Variants of an antibody Fv against a FeoA-like protein

The target is a ferrous iron transporter FeoA-like domain-containing protein from Bacillota.

Target sequence: MEQTIKLSQGRIGNTYTVQKMELPINIEKRLEALGMTHGTSVLILNSKSRGVLIVKVRGTRFALGRNITENIQVGGTA

Starting Fv, numbered sequentially along each chain: VH: QVQLVQSGAEVKKPGASVKVSCKASGYTFTSHDIHWVRQAPGQGLEWMGWIEIKYEVTNYAQKVQGRVTMTADTSTSTAYMDLRSLRSDDTAVYYCARWVDGIGLDVWGQGTTVTVSS VL: DIVMTQTPLSLSVTPGQPASISCKSSQSLVDSDGVSLLYWYLQKPGQPPQLLIYEASNRFSGVPDRFSGSGSGTDFTLKISRVEAEDVGIYYCMQDNDVSYTFGQGTKVEIK

Folding the sequences together gives this model.
Amino acid sequence: MEQTIKLSQGRIGNTYTVQKMELPINIEKRLEALGMTHGTSVLILNSKSRGVLIVKVRGTRFALGRNITENIQVGGTA
Amino acid sequence: QVQLVQSGAEVKKPGASVKVSCKASGYTFTSHDIHWVRQAPGQGLEWMGWIEIKYEVTNYAQKVQGRVTMTADTSTSTAYMDLRSLRSDDTAVYYCARWVDGIGLDVWGQGTTVTVSS
Amino acid sequence: DIVMTQTPLSLSVTPGQPASISCKSSQSLVDSDGVSLLYWYLQKPGQPPQLLIYEASNRFSGVPDRFSGSGSGTDFTLKISRVEAEDVGIYYCMQDNDVSYTFGQGTKVEIK
Repeated sequence: MEQTIKLSQGRIGNTYTVQKMELPINIEKRLEALGMTHGTSVLILNSKSRGVLIVKVRGTRFALGRNITENIQVGGTA
Repeated sequence: QVQLVQSGAEVKKPGASVKVSCKASGYTFTSHDIHWVRQAPGQGLEWMGWIEIKYEVTNYAQKVQGRVTMTADTSTSTAYMDLRSLRSDDTAVYYCARWVDGIGLDVWGQGTTVTVSS
Repeated sequence: DIVMTQTPLSLSVTPGQPASISCKSSQSLVDSDGVSLLYWYLQKPGQPPQLLIYEASNRFSGVPDRFSGSGSGTDFTLKISRVEAEDVGIYYCMQDNDVSYTFGQGTKVEIK
């Protein structure tokens, strides 16, 4: 039985695998252009107050607001 | 004593670029974001963006997106703001300020005047 | 973007009298912990801005207790109980409810 969490619930230092995005299509396409697609690893580097995450995806580092990270389902992984 | 000291005034022509420096002292530079805020003559404050120093992650205001690059050099504890394709309405005083989580922009640089005129 | 609207834009006050500045946001500034992410800054003539109030109602270190902030959600107020000559300048509210930041237009406070 595979469990998923929202990316917003992830811990600093952990890597998660993108399972599903429940976002407006224009936002999903922007995230896909940054390398976030199904099966992609997302490393959480840091957390700012108000739920902003600093992440690394395919070697690229960027910020994601809480309104985005609450709508990305991820699985645990190595 | 936390301090942010900015580079000196600049005069530029339209189409040029400007790079303003902001040297930090008195705290761990990588522990706090740096924000850039500008103020056109006789106008209010306009947020331009922030840089998270440790991982050099940026977020820019939509108005300047595509023309601005914010960087940091941790070996010199200096943040930089590079604004390209300058226009006359970019004439302003440019401030750097330190963000402290749970508090706000608690320390500001002295400001750098950038004048864009043909 | 969140729009921040200050009223009044200019205020002329007799020394020793109270002053009140309103700041309204186009969206709620309350975070998931119930904290209103609203900040007040003062820019004295010829100086960079300085922090006065953080998270709607907390005075920053060294700020006199004649300054107080109140409000929640979308409506916020900065009060100066007795205006002094050193309080002259432009007051800005600022929001911090996501990855972006927005200042109000500013309120100029002058002494009559």

All structures and binding outcomes described here come from computation rather than experiment.

Step 1 applies heavy-chain V57L and W99G to the starting design, the current lead. The resulting complex is predicted to be far looser. V57 rests against target I54, R61, F62 and A63, while W99 only grazes target R50. The variant cannot be placed reliably, so its contacts are unknown. Leucine may crowd the target strands, or glycine may leave CDR-H3 unsupported.

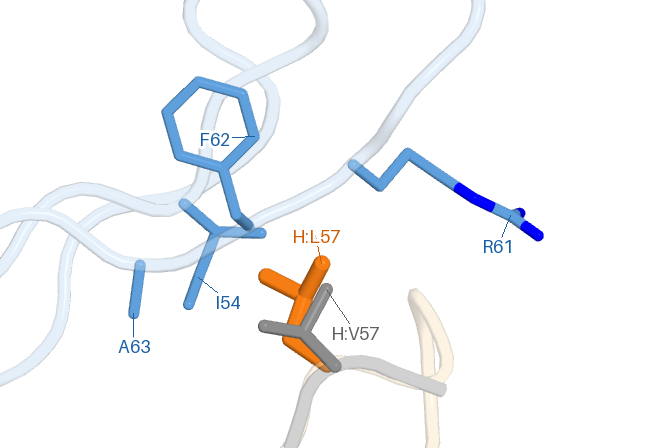
Heavy-chain V57L overlaid on the lead's pose near target I54, R61, F62 and A63, with the old side chain gray, the new one orange and target residues blue. Each close-up shows one of several predicted models, with close polar atoms joined by dashes; only those that persist from model to model count as bonds in the text.

Step 2 combines light-chain S32Y, L37Y, D96W and N97Y. Put simply, the Fv is expected to stick far less tightly. In the current lead, S32 hydrogen-bonds to target R66, L37 and D96 meet target R50, and N97 has no stable partner. No dependable pose emerges, but tryptophan cannot keep the salt bridge made by D96, and four new aromatic rings may be too bulky.

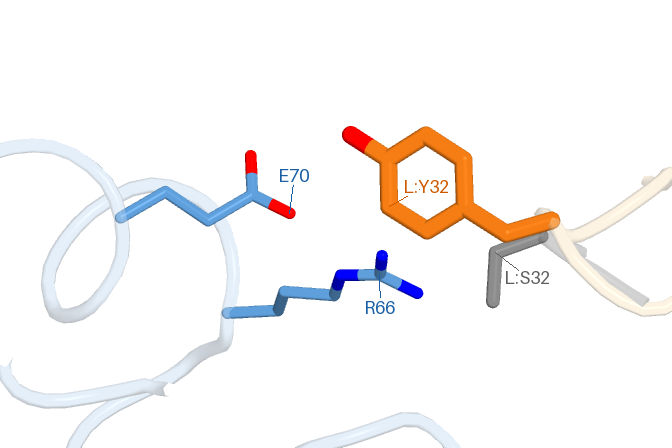
Light-chain S32Y overlaid on the lead's pose, beside target R66 and E70.

Following heavy-chain E52F and Y55V in step 3, predicted binding is sharply reduced. E52 hydrogen-bonds to target N46, and Y55 lies across target L45, N46, I54 and R61. The new arrangement is uncertain, though phenylalanine lacks the polar group for that bond and valine covers less surface than tyrosine.

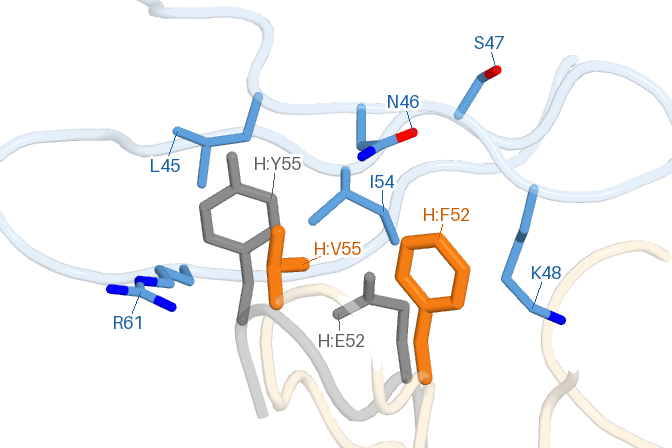
Heavy-chain E52F and Y55V with target L45 to K48, I54 and R61.

Step 4 introduces heavy-chain V57I and D101W with light-chain L37E and N97E. The modelled complex is much looser than with the current lead. V57 sits on the target strands, D101 against target S49 and L37 against target R50. Tryptophan may be too large beside S49, but without a trustworthy pose no single swap can be blamed.

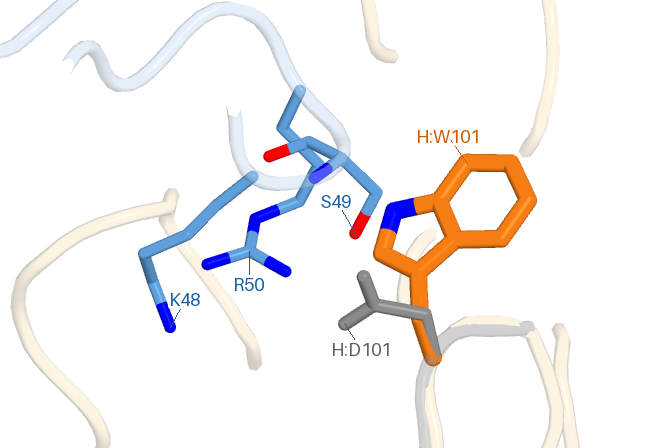
Heavy-chain D101W superimposed on the lead's pose, near target K48, S49 and R50.

Step 5 pairs light-chain S32Y and V99D, and the Fv is predicted to stick about as before. Y32 trades serine's hydrogen bond to target R66 for packing against target R66 and E70. D99 loses valine's faint contact with target V52 and G65, while light-chain D98 settles against that glycine. These gains and losses may cancel, and neither swap is kept.

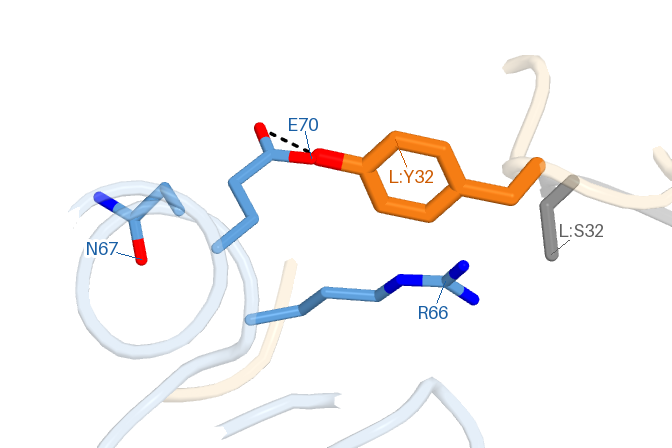
Light-chain S32Y with target R66, N67 and E70.

After step 6, comprising heavy-chain W50Q, Y55L and D101N and light-chain D96E, computed binding falls steeply. W50 normally leans on target K48 and A63, and Y55 on the patch around target I54. Removing both rings could strip away much of the CDR-H2 packing, although the variant's position is too uncertain to confirm this.

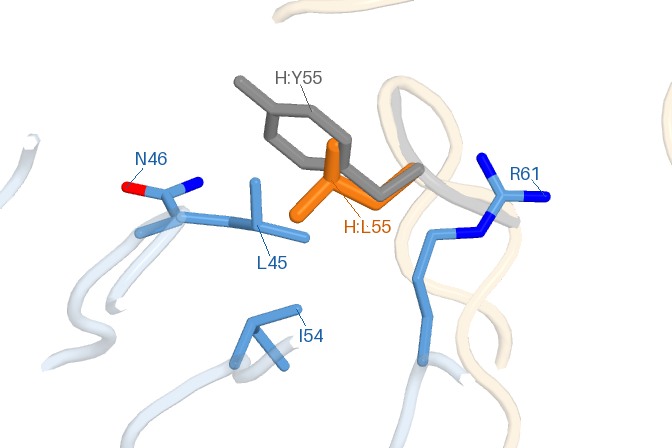
Heavy-chain Y55L overlaid on the lead's pose, with target L45, N46, I54 and R61.

Step 7 makes heavy-chain D33E and D101Y with light-chain L37K and D98T. The predicted complex is far looser and has no well-defined geometry. In the current lead, heavy-chain D33 forms a salt bridge with target K48, which a longer acid might misalign. Light-chain K37 could also bring positive charge to target R50 just as the nearby D98 carboxylate disappears.

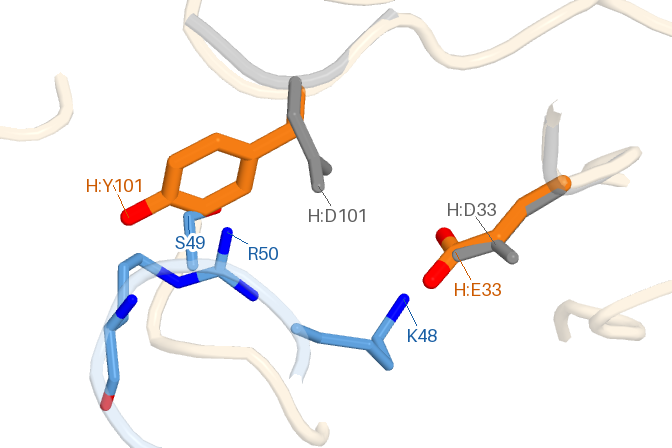
Heavy-chain D33E and D101Y superimposed on the lead's pose, near target K48, S49 and R50.

Step 8 brings heavy-chain W50Y and V57W together with light-chain D98W and V99W. In short, the Fv is expected to hold on much less tightly. W50 and V57 already fit against the target strands, whereas D98 and V99 only brush the target. Three new tryptophans may overfill the interface, but no reliable model shows where they go.

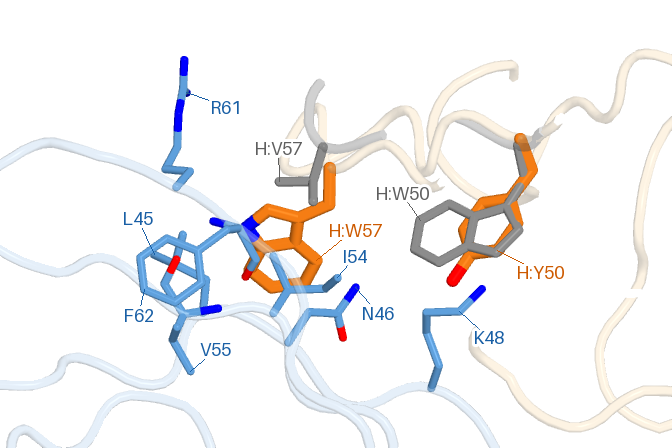
Heavy-chain W50Y and V57W overlaid on the lead's pose, with target residues including K48, I54, R61 and F62.

With heavy-chain E52W and light-chain Y101W in step 9, predicted binding is greatly reduced. E52 supplies a hydrogen bond to target N46, while Y101 has no lasting target contact. The variant's placement is unresolved. Losing the carboxylate is a plausible cause, as is the added bulk at either position.

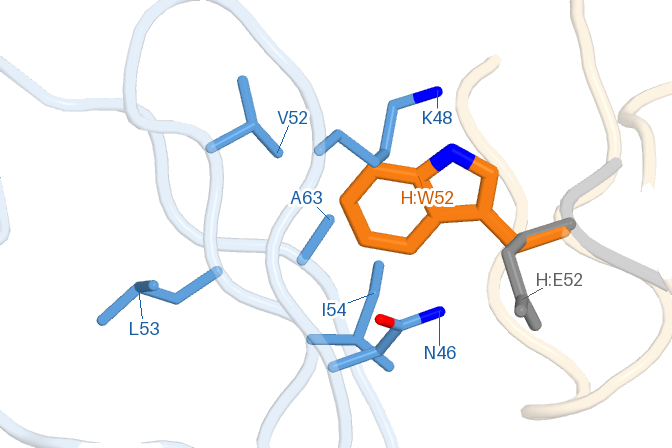
Heavy-chain E52W overlaid on the lead's pose, near target N46, K48, I54 and A63.

Step 10 combines heavy-chain W50Q and D101H with light-chain D98E and Y101Q. This complex is computed to be far looser than that of the current lead. As in step 6, the indole against target K48 and A63 is removed and the acid beside target S49 is replaced. The lost ring may matter, but the new contacts cannot be assigned.

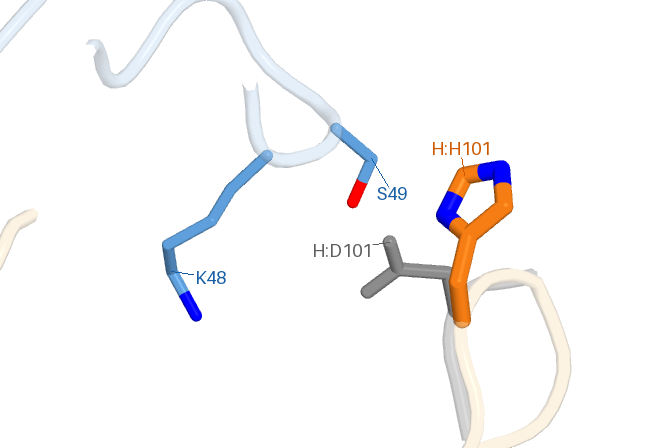
Heavy-chain D101H superimposed on the lead's pose, beside target K48 and S49.

Step 11 carries heavy-chain E52N and D101N with light-chain S32Y and S36A. Together they are predicted to make the Fv stick far less tightly, with no settled pose. Because S32Y is tolerated in step 5, suspicion falls more on the swaps facing target N46 and S49. S36 makes no steady target contact, although it could help shape CDR-L1.

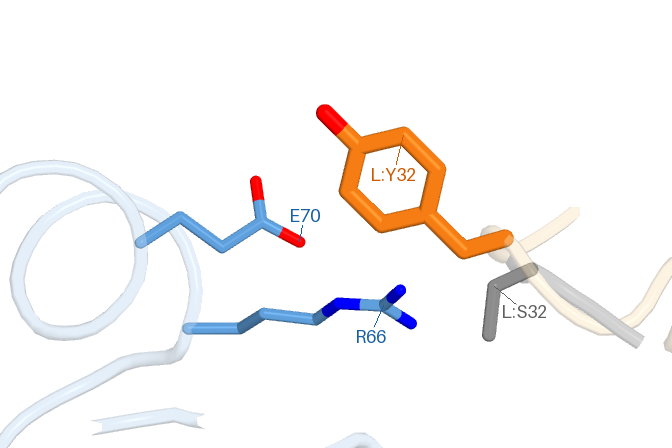
Light-chain S32Y laid over the lead's pose, near target R66 and E70.

Following heavy-chain E52I and light-chain D96Y in step 12, modelled binding drops markedly. The original acids engage target N46 through a hydrogen bond and target R50 through a salt bridge, respectively. No convincing pose is obtained, but removing negative charge probably suits this lysine- and arginine-rich surface poorly. The starting design is still the current lead.

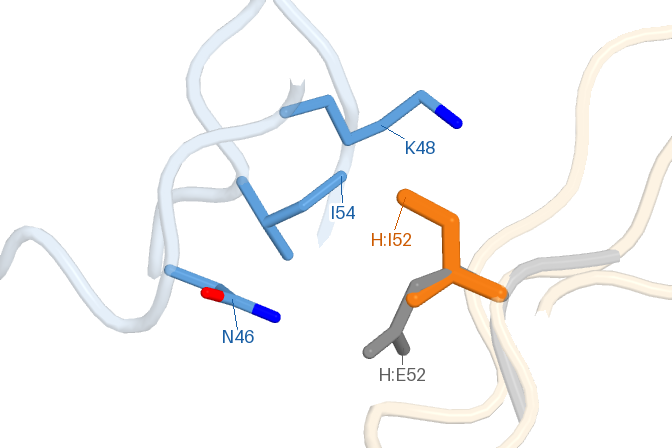
Heavy-chain E52I overlaid on the lead's pose, with target N46, K48 and I54.

Step 13 pairs heavy-chain D101G with light-chain N97R. The complex is predicted to be far tighter. Where N97 had no stable partner, R97 forms a salt bridge with target E70, lies against target R66 and makes a backbone hydrogen bond to it, apparently outweighing the closeness of two positive charges. G101 only skims target K48 and S49, giving up aspartate's packing on S49.

Elsewhere, heavy-chain D33 now packs against target K48, heavy-chain H35 hydrogen-bonds to it, and heavy-chain W50 reaches target I54. Heavy-chain Y55 leaves I54, and light-chain S32 and L37 lose their respective contacts with target R66 and R50. Arginine may anchor the helix while glycine makes room around K48, but their contributions cannot be separated. Both swaps pass into the current lead.

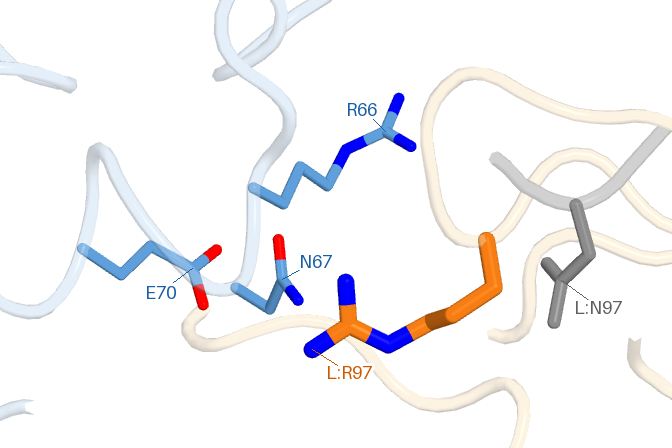
Light-chain N97R with target R66, N67 and E70.

Step 14 adds heavy-chain Y55N and G101E and light-chain D96E and V99L. Put simply, the Fv is expected to stick more tightly. N55 keeps the backbone hydrogen bond to target R61 and packs against target L45 and I54, where tyrosine covered L45, N46 and R61. Unlike glycine, E101 lies along target K48 and S49 and hydrogen-bonds to target S47 and the R50 backbone.

In the light chain, E96 retains the salt bridge and backbone hydrogen bond that D96 by now makes with target R66, and adds a hydrogen bond to target S49. L99 turns a glancing contact into packing against target A63, L64 and G65. Heavy-chain W99 loses its packing on target K48, and light-chain S32 its hold on target E70. Longer reach at three positions may explain the gain, though no swap is tested alone. All four join the current lead.

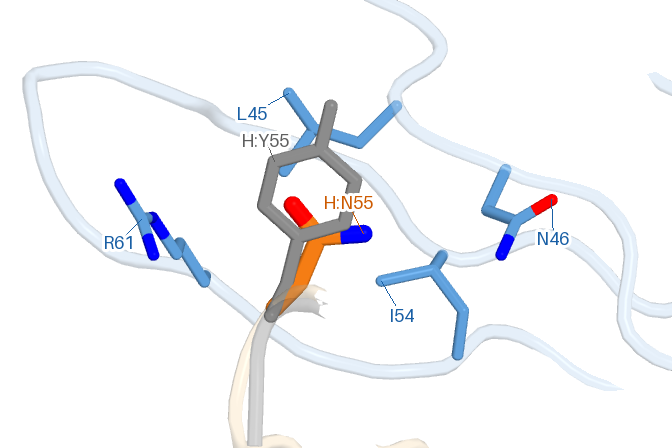
Heavy-chain Y55N with target L45, N46, I54 and R61.

After heavy-chain E52D and E101D and light-chain S32G and L37A in step 15, predicted binding is strongly reduced. D52 exchanges contacts with target N46 and I54 for a salt bridge to target K48, and D101 makes only a hydrogen bond to target S49. A37 gives up packing on target R66, while position 32 stays marginal. Light-chain D31, Y39 and E55 gain contacts with target R50, but heavy-chain D33 packing and H35 bonding at K48 are lost, as is heavy-chain W50 packing on I54. The shorter side chains seem to shift the whole fit, and none is kept.

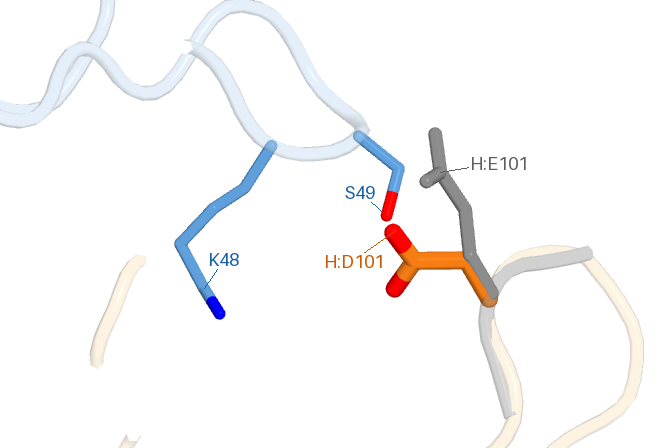
Heavy-chain E101D beside target K48 and S49, with the earlier binder overlaid on the new pose.

Step 16 pairs heavy-chain E52D with light-chain E96N. The modelled complex is much looser than with the current lead. D52 keeps the hydrogen bond to target N46 but leaves target I54 and bridges to target K48, which loses its packing with heavy-chain D33 and its hydrogen bonds with heavy-chain H35 and W99. N96 makes only a backbone hydrogen bond to target S49, forfeiting the salt bridge to target R66. Either the lost charge or the disturbance around K48 could be responsible.

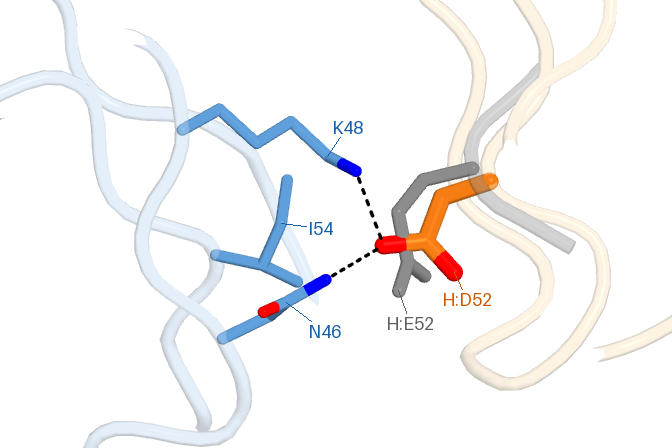
Heavy-chain E52D with target N46, K48 and I54.

Step 17 makes heavy-chain W99L and light-chain D33E, and the Fv is predicted to stick less tightly. L99 merely grazes target K48, whose backbone accepted a hydrogen bond from tryptophan. E33 preserves the packing and salt bridge with target R50. Heavy-chain E101 gains a salt bridge to K48 and light-chain D98 a hydrogen bond to the target R66 backbone, but heavy-chain D33 packing and H35 bonding at K48 disappear, along with heavy-chain E52 packing on target N46. The contacts point tentatively to W99L, and neither swap is kept.

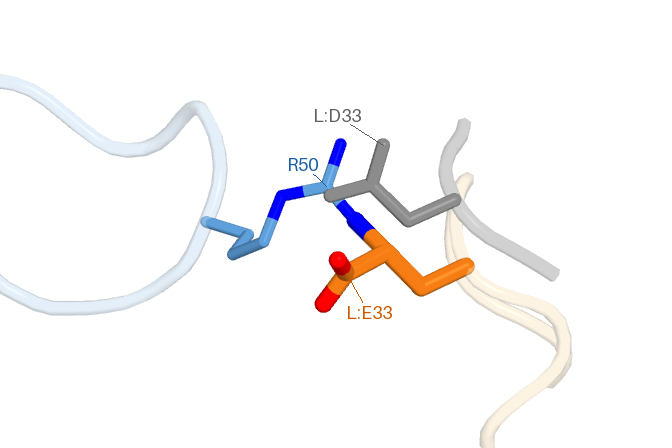
Light-chain D33E with target R50.

The best design overall is that of step 14, predicted to bind far better than the start, with moderate confidence in its modelled interface. It carries heavy-chain Y55N and D101E and light-chain D96E, N97R and V99L.

Final Fv: VH: QVQLVQSGAEVKKPGASVKVSCKASGYTFTSHDIHWVRQAPGQGLEWMGWIEIKNEVTNYAQKVQGRVTMTADTSTSTAYMDLRSLRSDDTAVYYCARWVEGIGLDVWGQGTTVTVSS VL: DIVMTQTPLSLSVTPGQPASISCKSSQSLVDSDGVSLLYWYLQKPGQPPQLLIYEASNRFSGVPDRFSGSGSGTDFTLKISRVEAEDVGIYYCMQERDLSYTFGQGTKVEIK

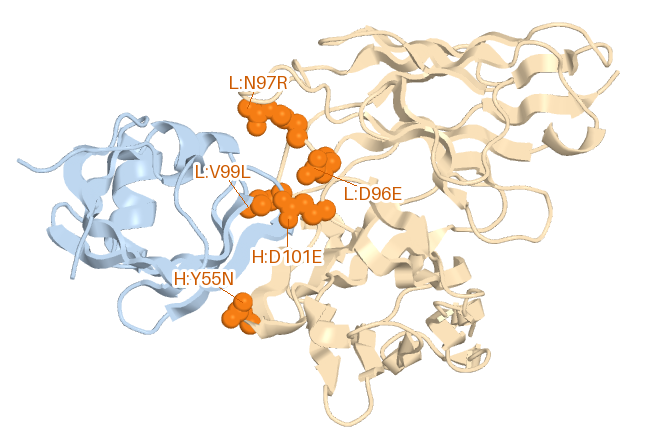
The whole final complex, with the target pale blue, the binder pale orange and side chains that differ from the start as orange spheres.

The predictions favor a binder that surrounds target K48 with acidic, polar and aromatic groups: heavy-chain D33 for a salt bridge, H35 and W99 for hydrogen bonds, and W50, with light-chain Y101, for packing. They favor glutamate at heavy-chain 52, reaching target N46 and I54, and at heavy-chain 101, spanning target S47 to R50, although glycine is also accommodated there. Target R50 pairs with light-chain D31 and D33, while the helix suits an acid at light-chain 96 for target R66 and an arginine at 97 for target E70. Modest hydrophobic side chains, heavy-chain V57 and light-chain L99, cover target I54 and the stretch from R61 to G65, with heavy-chain N55 alongside.

The predictions disfavor variants that shorten or neutralize heavy-chain E52, replace heavy-chain W50 or W99, remove the charge at light-chain 96, or load the loops with several new aromatic rings. Because every step changes more than one residue, these preferences rest on combinations of swaps and remain inferences for any single position.